An antibody approaching this site on a gammaproteobacterial pilin faces a mixed chemical problem. Acidic side chains lie among aromatic and other nonpolar ones, on a surface built largely of loops and strands. Covering the greasy parts also takes water away from nearby carboxylates and backbone groups, which then need new partners.

The target sequence: MQRAHAEVAAYKSAVEEYLSKGQTSITNTELGYTPSNVTATAGGDIASFIADGSGSLEVTMGGNASPLVSGARITVLRSAEGVWSCDVDESGAASWRDSYMPAGCF

The starting antibody variable domains: VH: QVQLQQSGPRLVRPSQTLSLTCAISGDSVSSSRVAWSWIRQSPSRGLEWLGRTLYTDLWVNDYAVSVKSRITVNPDTSRNQFTLQLNSVTPEDTALYYCARYNKVRDGGRRISSYYWGQGTLVTVSS VL: QSALTQPASVSGSPGQSITISCTGTSSDVGKLRHVNWYQQHPDKAPKVLLYEDSRRASGVSSRFSGSKSGNTASLTISGLQAEDQADYHCSSLASPSYTVFGGGTKLTVL

Residues are numbered sequentially along each chain, not by an antibody convention. Every structure and outcome here came from computation, and none from an experiment. Each design was built on the best one so far, the baseline, and compared with it.

The first design made the heavy-chain replacement S113Q in CDR-H3. The starting antibody could not be placed reliably on the pilin, so the serine's contacts were unknown. Predicted binding was stronger, and this design became the baseline. The glutamine formed a hydrogen bond with target E90, suggesting that its longer side chain brought a donor within reach of the carboxylate.

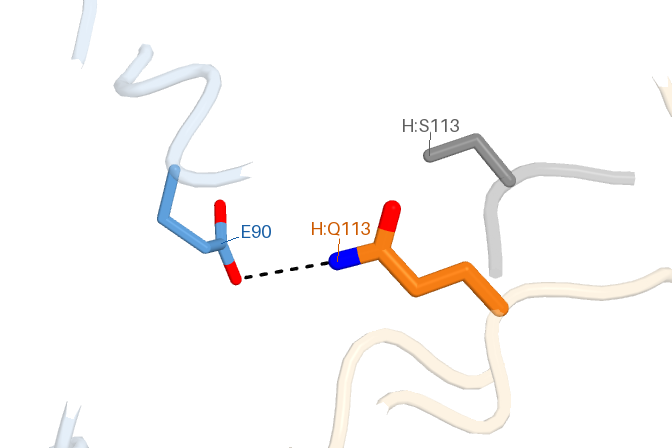
Heavy-chain S113Q and target E90, with the old side chain in gray, the new one in orange and the target in blue. Dashes in these pictures mark polar contacts in a single prediction; some don't hold up in repeat predictions, and the text doesn't count them.

Next came heavy-chain R33L/K104G/R111S. In CDR-H1, R33 had rested against target M101 and hydrogen-bonded to the backbone of target C105. In CDR-H3, K104 had formed a salt bridge with target D87, bonded to the backbone of target V88 and F106, and lain against that phenylalanine, while R111 had no consistent partner. Predicted affinity decreased sharply, and no dependable binding geometry remained. Removing three positive charges opposite an acidic surface was a plausible cause, though their separate costs were unknown.

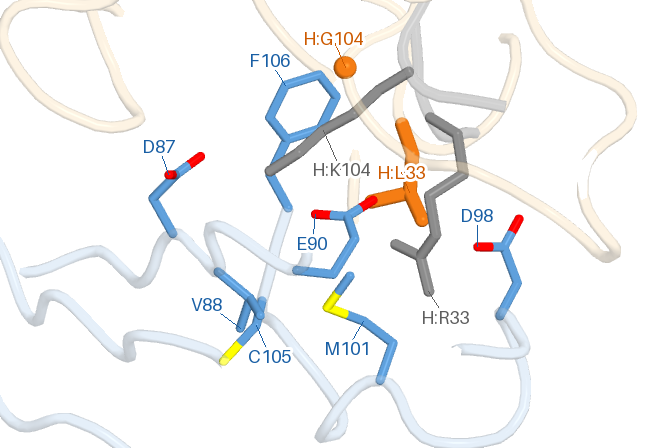
Heavy-chain K104G and R33L, with target D87, V88, M101, C105 and F106.

Heavy-chain L54V was paired with light-chain P96W. The CDR-H2 leucine had touched target F106, and the CDR-L3 proline had sat on the target's strand residues T75 and L77. The pair was predicted to be very harmful, leaving the antibody's position uncertain. Valine may have fallen short of the aromatic ring, or tryptophan may have crowded a spot suited to a compact, rigid proline.

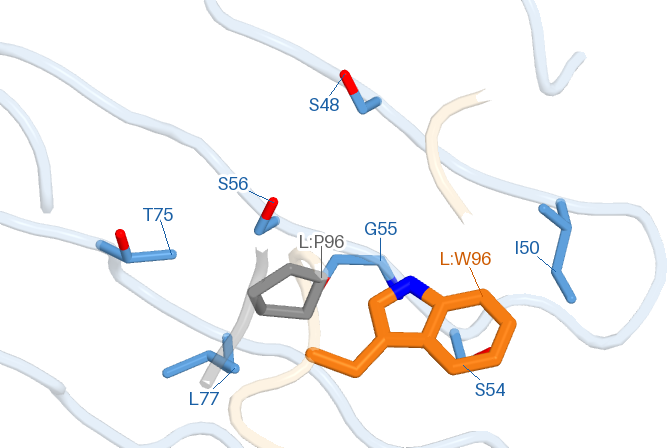
Light-chain P96W, with target residues including T75 and L77.

Another design combined heavy-chain A35M/R106H with light-chain H34Y. The CDR-H1 alanine had contacted target F106, and the CDR-L1 histidine had met target S91. The CDR-H3 arginine had lain along target E90 and W96, hydrogen-bonding to the target backbone at E90 and A93. Predicted binding was weaker. Without a trustworthy model of the complex, the cause stayed open, although the larger methionine or tyrosine might have lacked room.

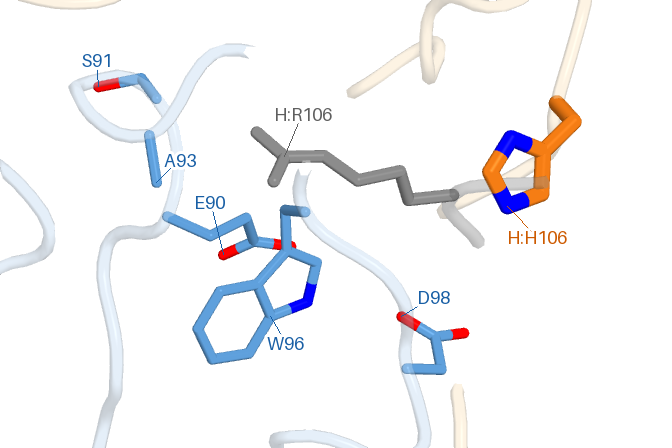
Heavy-chain R106H, with target E90, S91, A93, W96 and D98.

Heavy-chain R33I/L54I put isoleucine in place of both the arginine beside target M101 and C105 and the leucine on target F106. This was computed to be highly unfavorable, and the complex lost its well-defined arrangement. Isoleucine cannot supply arginine's side-chain hydrogen bonds, and it branches closer to the backbone than leucine, so either lost polarity or altered shape could have been responsible.

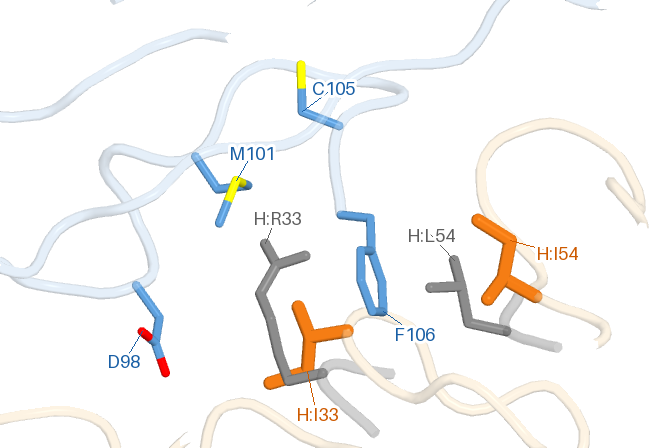
Heavy-chain R33I and L54I, with target D98, M101, C105 and F106.

Heavy-chain A35I/D57Q then came with light-chain H34L. The alanine had adjoined target F106, the CDR-H2 aspartate had only grazed target G104, and the histidine had leaned on target S91. Predicted affinity decreased greatly, and no new contacts could be assigned. A branched side chain may have been too bulky in the alanine's place, or leucine may have been a poor neighbor for the polar target loop.

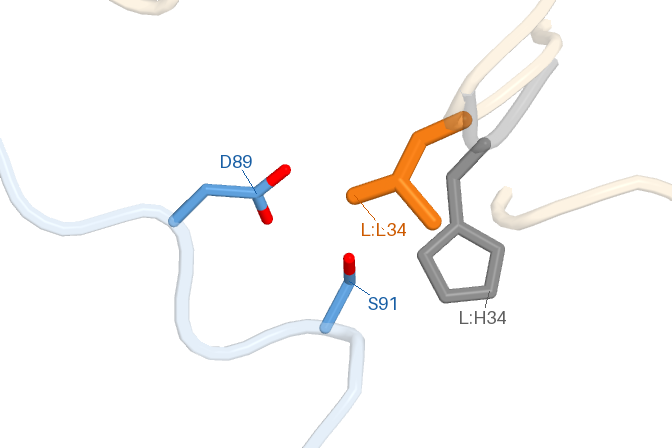
Light-chain H34L, with target D89 and S91.

The following design joined heavy-chain D57Y/V60N to light-chain R33Y. In CDR-H2, the aspartate had brushed target G104 and the valine had contacted target S85. The CDR-L1 arginine had formed salt bridges with target E58 and D89, while sitting near the like charge of target R73. The combination was predicted to be harmful and gave no clear binding mode. Tyrosine would remove that repulsion but also both salt bridges, possibly a poor trade, though the heavy-chain replacements could have mattered as much.

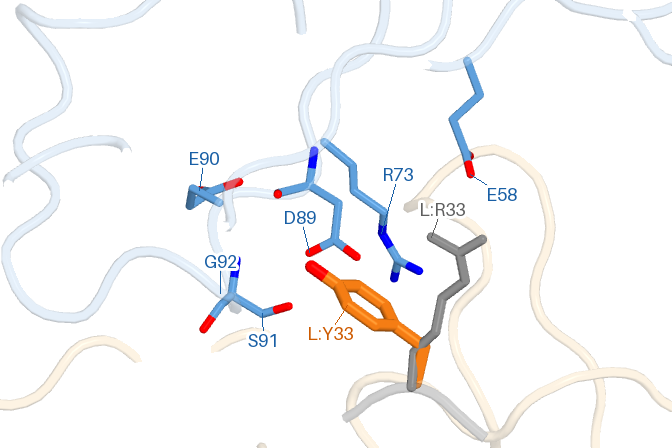
Light-chain R33Y, with target residues including E58, R73 and D89.

Heavy-chain K104L, made alone, changed the lysine that engaged target D87, V88 and F106. Predicted binding was far weaker, with no reliable placement of the antibody. Leucine offers hydrocarbon for packing but has neither a charge nor a side-chain donor. The lysine's value therefore probably lay in its ammonium tip, which could serve a carboxylate and backbone carbonyls at once.

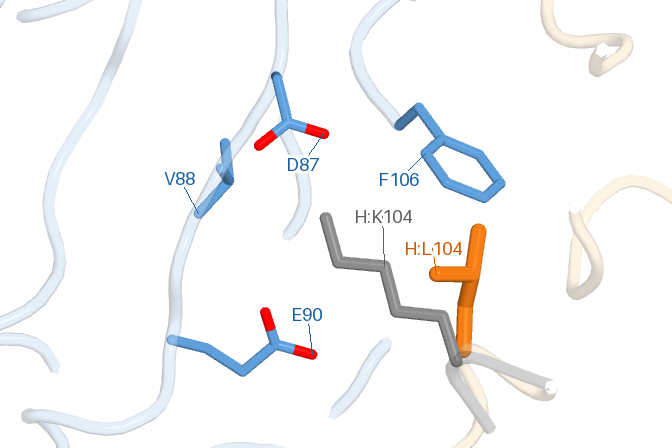
Heavy-chain K104L, with target D87, V88, E90 and F106.

Heavy-chain Q113Y exchanged the glutamine that hydrogen-bonded to target E90 for an aromatic residue. It was computed to be strongly unfavorable, and the modelled complex became uncertain. Tyrosine can donate a hydrogen bond too, as could the original serine, so the preference for glutamine likely reflected length and flexibility as well as polarity.

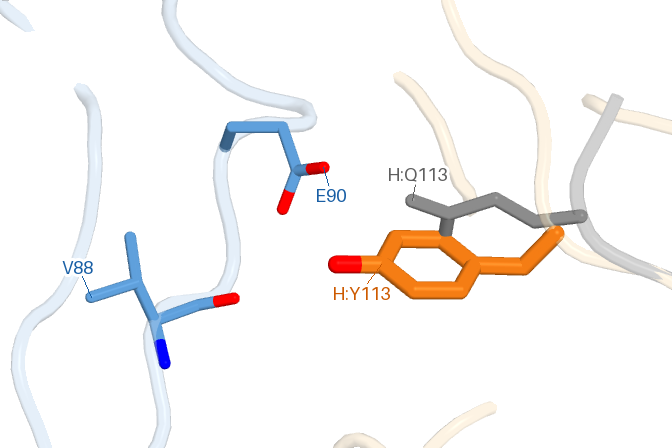
Heavy-chain Q113Y, with target V88 and E90.

Heavy-chain R106N was accompanied by light-chain L93H/Y98Q. The arginine had contacted target E90, A93 and W96, whereas neither CDR-L3 residue had a lasting contact with the pilin. Predicted affinity increased greatly, and all three replacements entered the baseline.

The asparagine still lay against target E90 and W96 and hydrogen-bonded to E90, while its backbone bonded to target D98. A shorter polar residue may have let CDR-H3 settle more snugly. The new light-chain residues also lacked steady target contacts, but they could have shaped the loops indirectly, so the gain belonged to the set.

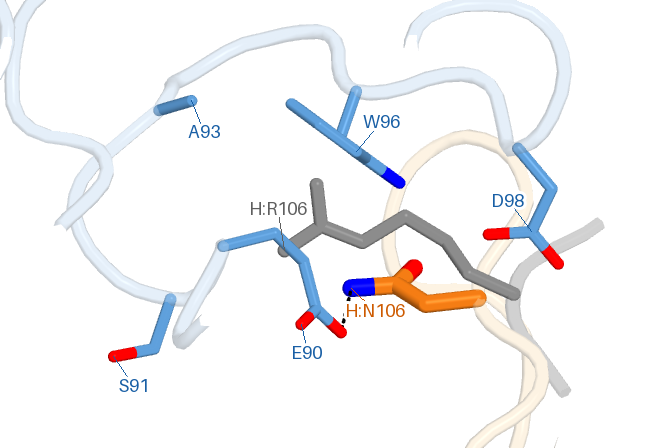
Heavy-chain R106N, with target E90, S91, A93, W96 and D98.

On this baseline, heavy-chain V34M/T56D altered a CDR-H1 valine at the fringe of target F106 and a CDR-H2 threonine pressed against target G104 and F106. The design was predicted to be very harmful, and its contacts could not be resolved. Burying a carboxylate beside a phenyl ring would be costly, and the longer methionine may also have disturbed the packing.

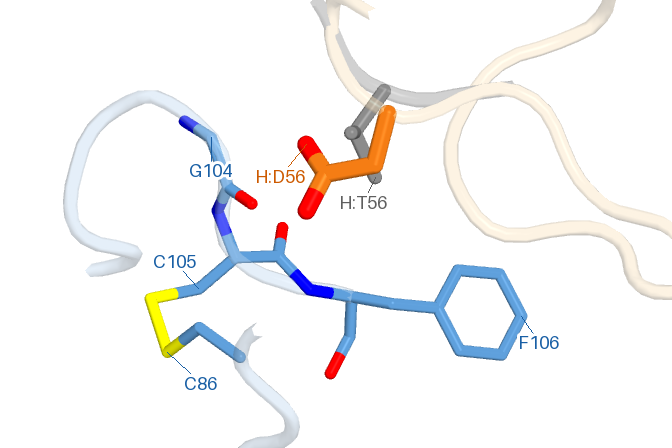
Heavy-chain T56D, with target C86, G104, C105 and F106.

Heavy-chain R33S/A35W shortened the arginine that reached target M101 and C105 and enlarged the alanine next to target F106. Predicted binding was much weaker, and no convincing complex emerged. Serine probably could not span the arginine's distance, while tryptophan may have filled space needed by the target's ring.

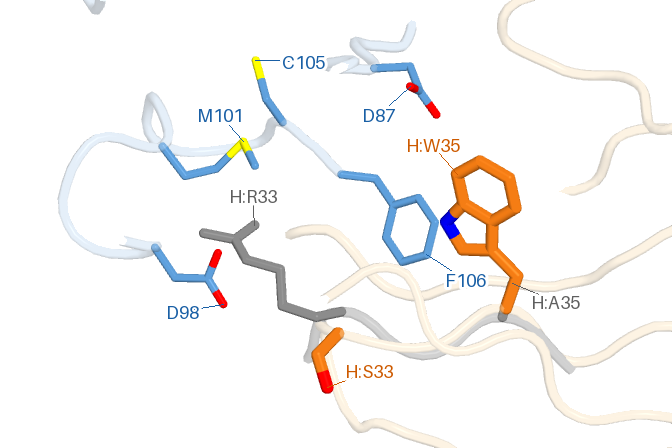
Heavy-chain R33S and A35W, with target D87, D98, M101, C105 and F106.

Heavy-chain N106M changed only the asparagine that contacted target E90, W96 and D98. Predicted affinity decreased. Methionine still rested on target W96, but the hydrogen bonds to E90 and D98 were gone, suggesting that nonpolar contact did just part of this position's job.

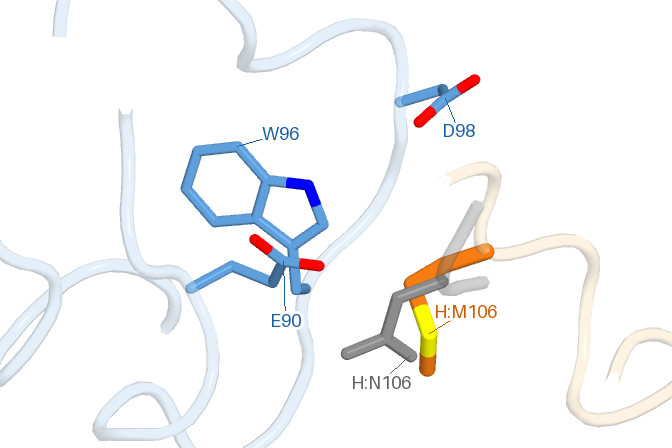
Heavy-chain N106M, with target E90, W96 and D98.

Heavy-chain D57E/N106H replaced the same asparagine, along with the aspartate that skimmed target G104. The pair was predicted to be harmless but offered no clear gain, so the baseline stayed. Histidine kept the packing on target E90 and W96 and the backbone bond to target D98, while losing the hydrogen bond to E90. Glutamate made fuller contact with target G104. Elsewhere, heavy-chain T56 gained a hydrogen bond to that glycine's backbone, and heavy-chain K104 gained a salt bridge with target E90.

Gains and losses may have cancelled. The tolerance for histidine also hinted that the earlier design containing heavy-chain R106H had suffered from its other replacements, though the baselines differed.

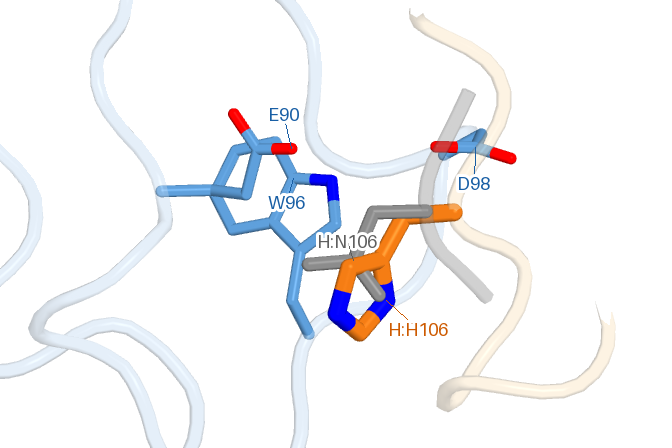
Heavy-chain N106H, with target E90, W96 and D98.

Heavy-chain V105K and light-chain S97T changed two peripheral residues, a CDR-H3 valine just touching target D98 and a CDR-L3 serine just touching target L77. The combination was computed to be favorable and became the baseline.

Both new side chains made equally faint contacts, so direct packing did not explain the gain. Elsewhere, heavy-chain R33 acquired a salt bridge with target E90 and a hydrogen bond to the backbone of target V88, and light-chain H34 bonded to target D89. Salt bridges from heavy-chain R52 and K68 to target D87 and D52, respectively, disappeared, as did the contact of heavy-chain V60 with target S85. Added positive charge or a small shift of the interface may have helped.

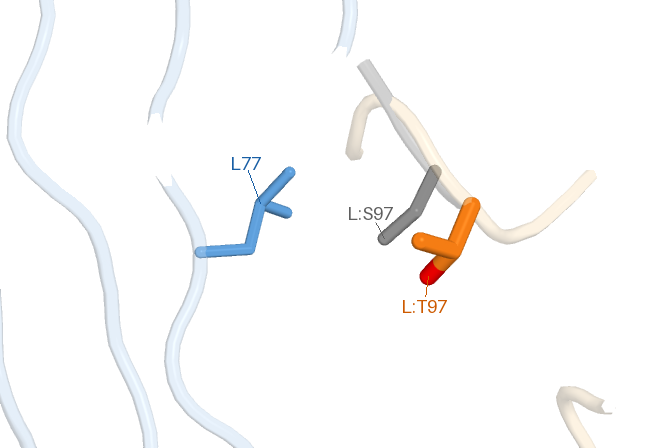
Light-chain S97T, with target L77.

Heavy-chain V34F/D107Y/R110H introduced three rings. The valine had lightly touched target F106, while in CDR-H3 the aspartate and arginine had hydrogen-bonded to the target backbone at D98 and S91, respectively. Predicted affinity decreased steeply, leaving no credible arrangement to inspect. Bonds to backbone demand precise geometry, which the new side chains may have missed, and phenylalanine may have crowded CDR-H1.

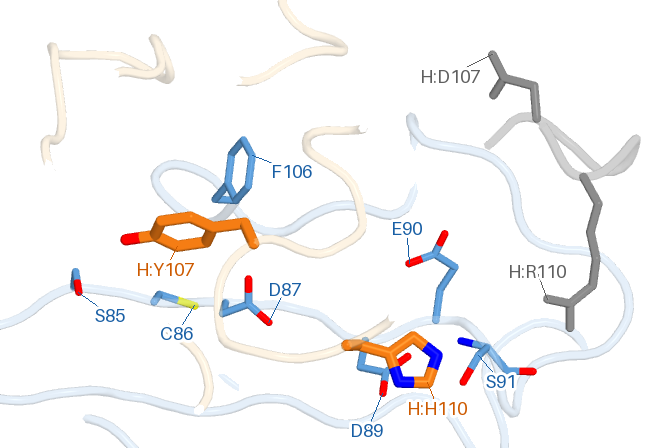
Heavy-chain D107Y and R110H, with target residues including D87, D89, E90 and S91.

Heavy-chain R52M removed the charge of a CDR-H2 arginine that had only glancing contact with target F106. It was predicted to be highly harmful, and the antibody no longer had a definite position. So small a contact did not account for the result. The arginine may have supported neighboring loops or helped offset the charge of target D87, its partner in an earlier baseline.

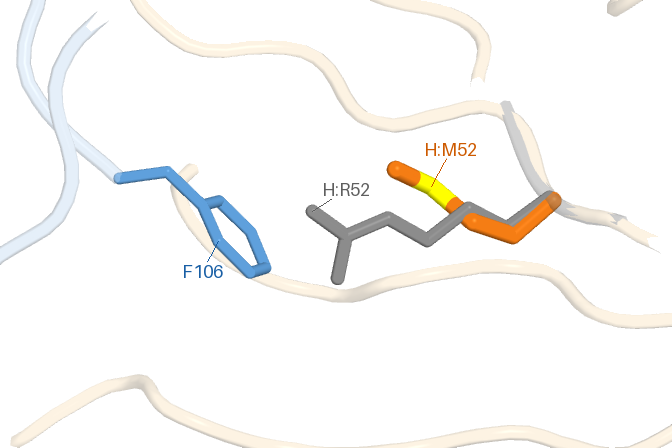
Heavy-chain R52M, with target F106.

The best design overall carried heavy-chain V105K/R106N/S113Q and light-chain L93H/S97T/Y98Q. Its predicted binding was far stronger than that of the start, and its interface was modelled with moderate confidence.

Its sequences: VH: QVQLQQSGPRLVRPSQTLSLTCAISGDSVSSSRVAWSWIRQSPSRGLEWLGRTLYTDLWVNDYAVSVKSRITVNPDTSRNQFTLQLNSVTPEDTALYYCARYNKKNDGGRRIQSYYWGQGTLVTVSS VL: QSALTQPASVSGSPGQSITISCTGTSSDVGKLRHVNWYQQHPDKAPKVLLYEDSRRASGVSSRFSGSKSGNTASLTISGLQAEDQADYHCSSHASPTQTVFGGGTKLTVL

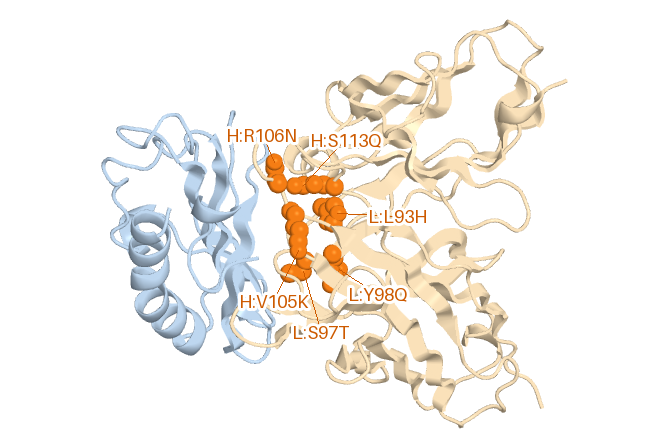
The whole final complex, with the target in pale blue, the antibody in pale orange and side chains that differ from the start as orange spheres.

Against this pilin, the predictions favored positive charges and well-placed hydrogen-bond donors facing the acidic residues. On the heavy chain, that meant K104 for target D87 and the nearby backbone, R33 for target E90 and D98, and Q113 for target E90. Heavy-chain position 106 suited a compact polar residue able to lie against target W96, either asparagine or, in one combination, histidine. Heavy-chain D107 and R110 added bonds to the target backbone, and light-chain H34 served target D89.

The favored nonpolar contacts came from modest side chains: heavy-chain A35, L54 and T56 around target F106, and light-chain P96 on target T75 and L77. Designs that added bulk or charge there, or changed the branching, fared poorly, although each carried several replacements. The clearest things to avoid, as predicted from single replacements, were nonpolar side chains in place of heavy-chain R52, K104 or N106, and a bulky ring in place of heavy-chain Q113.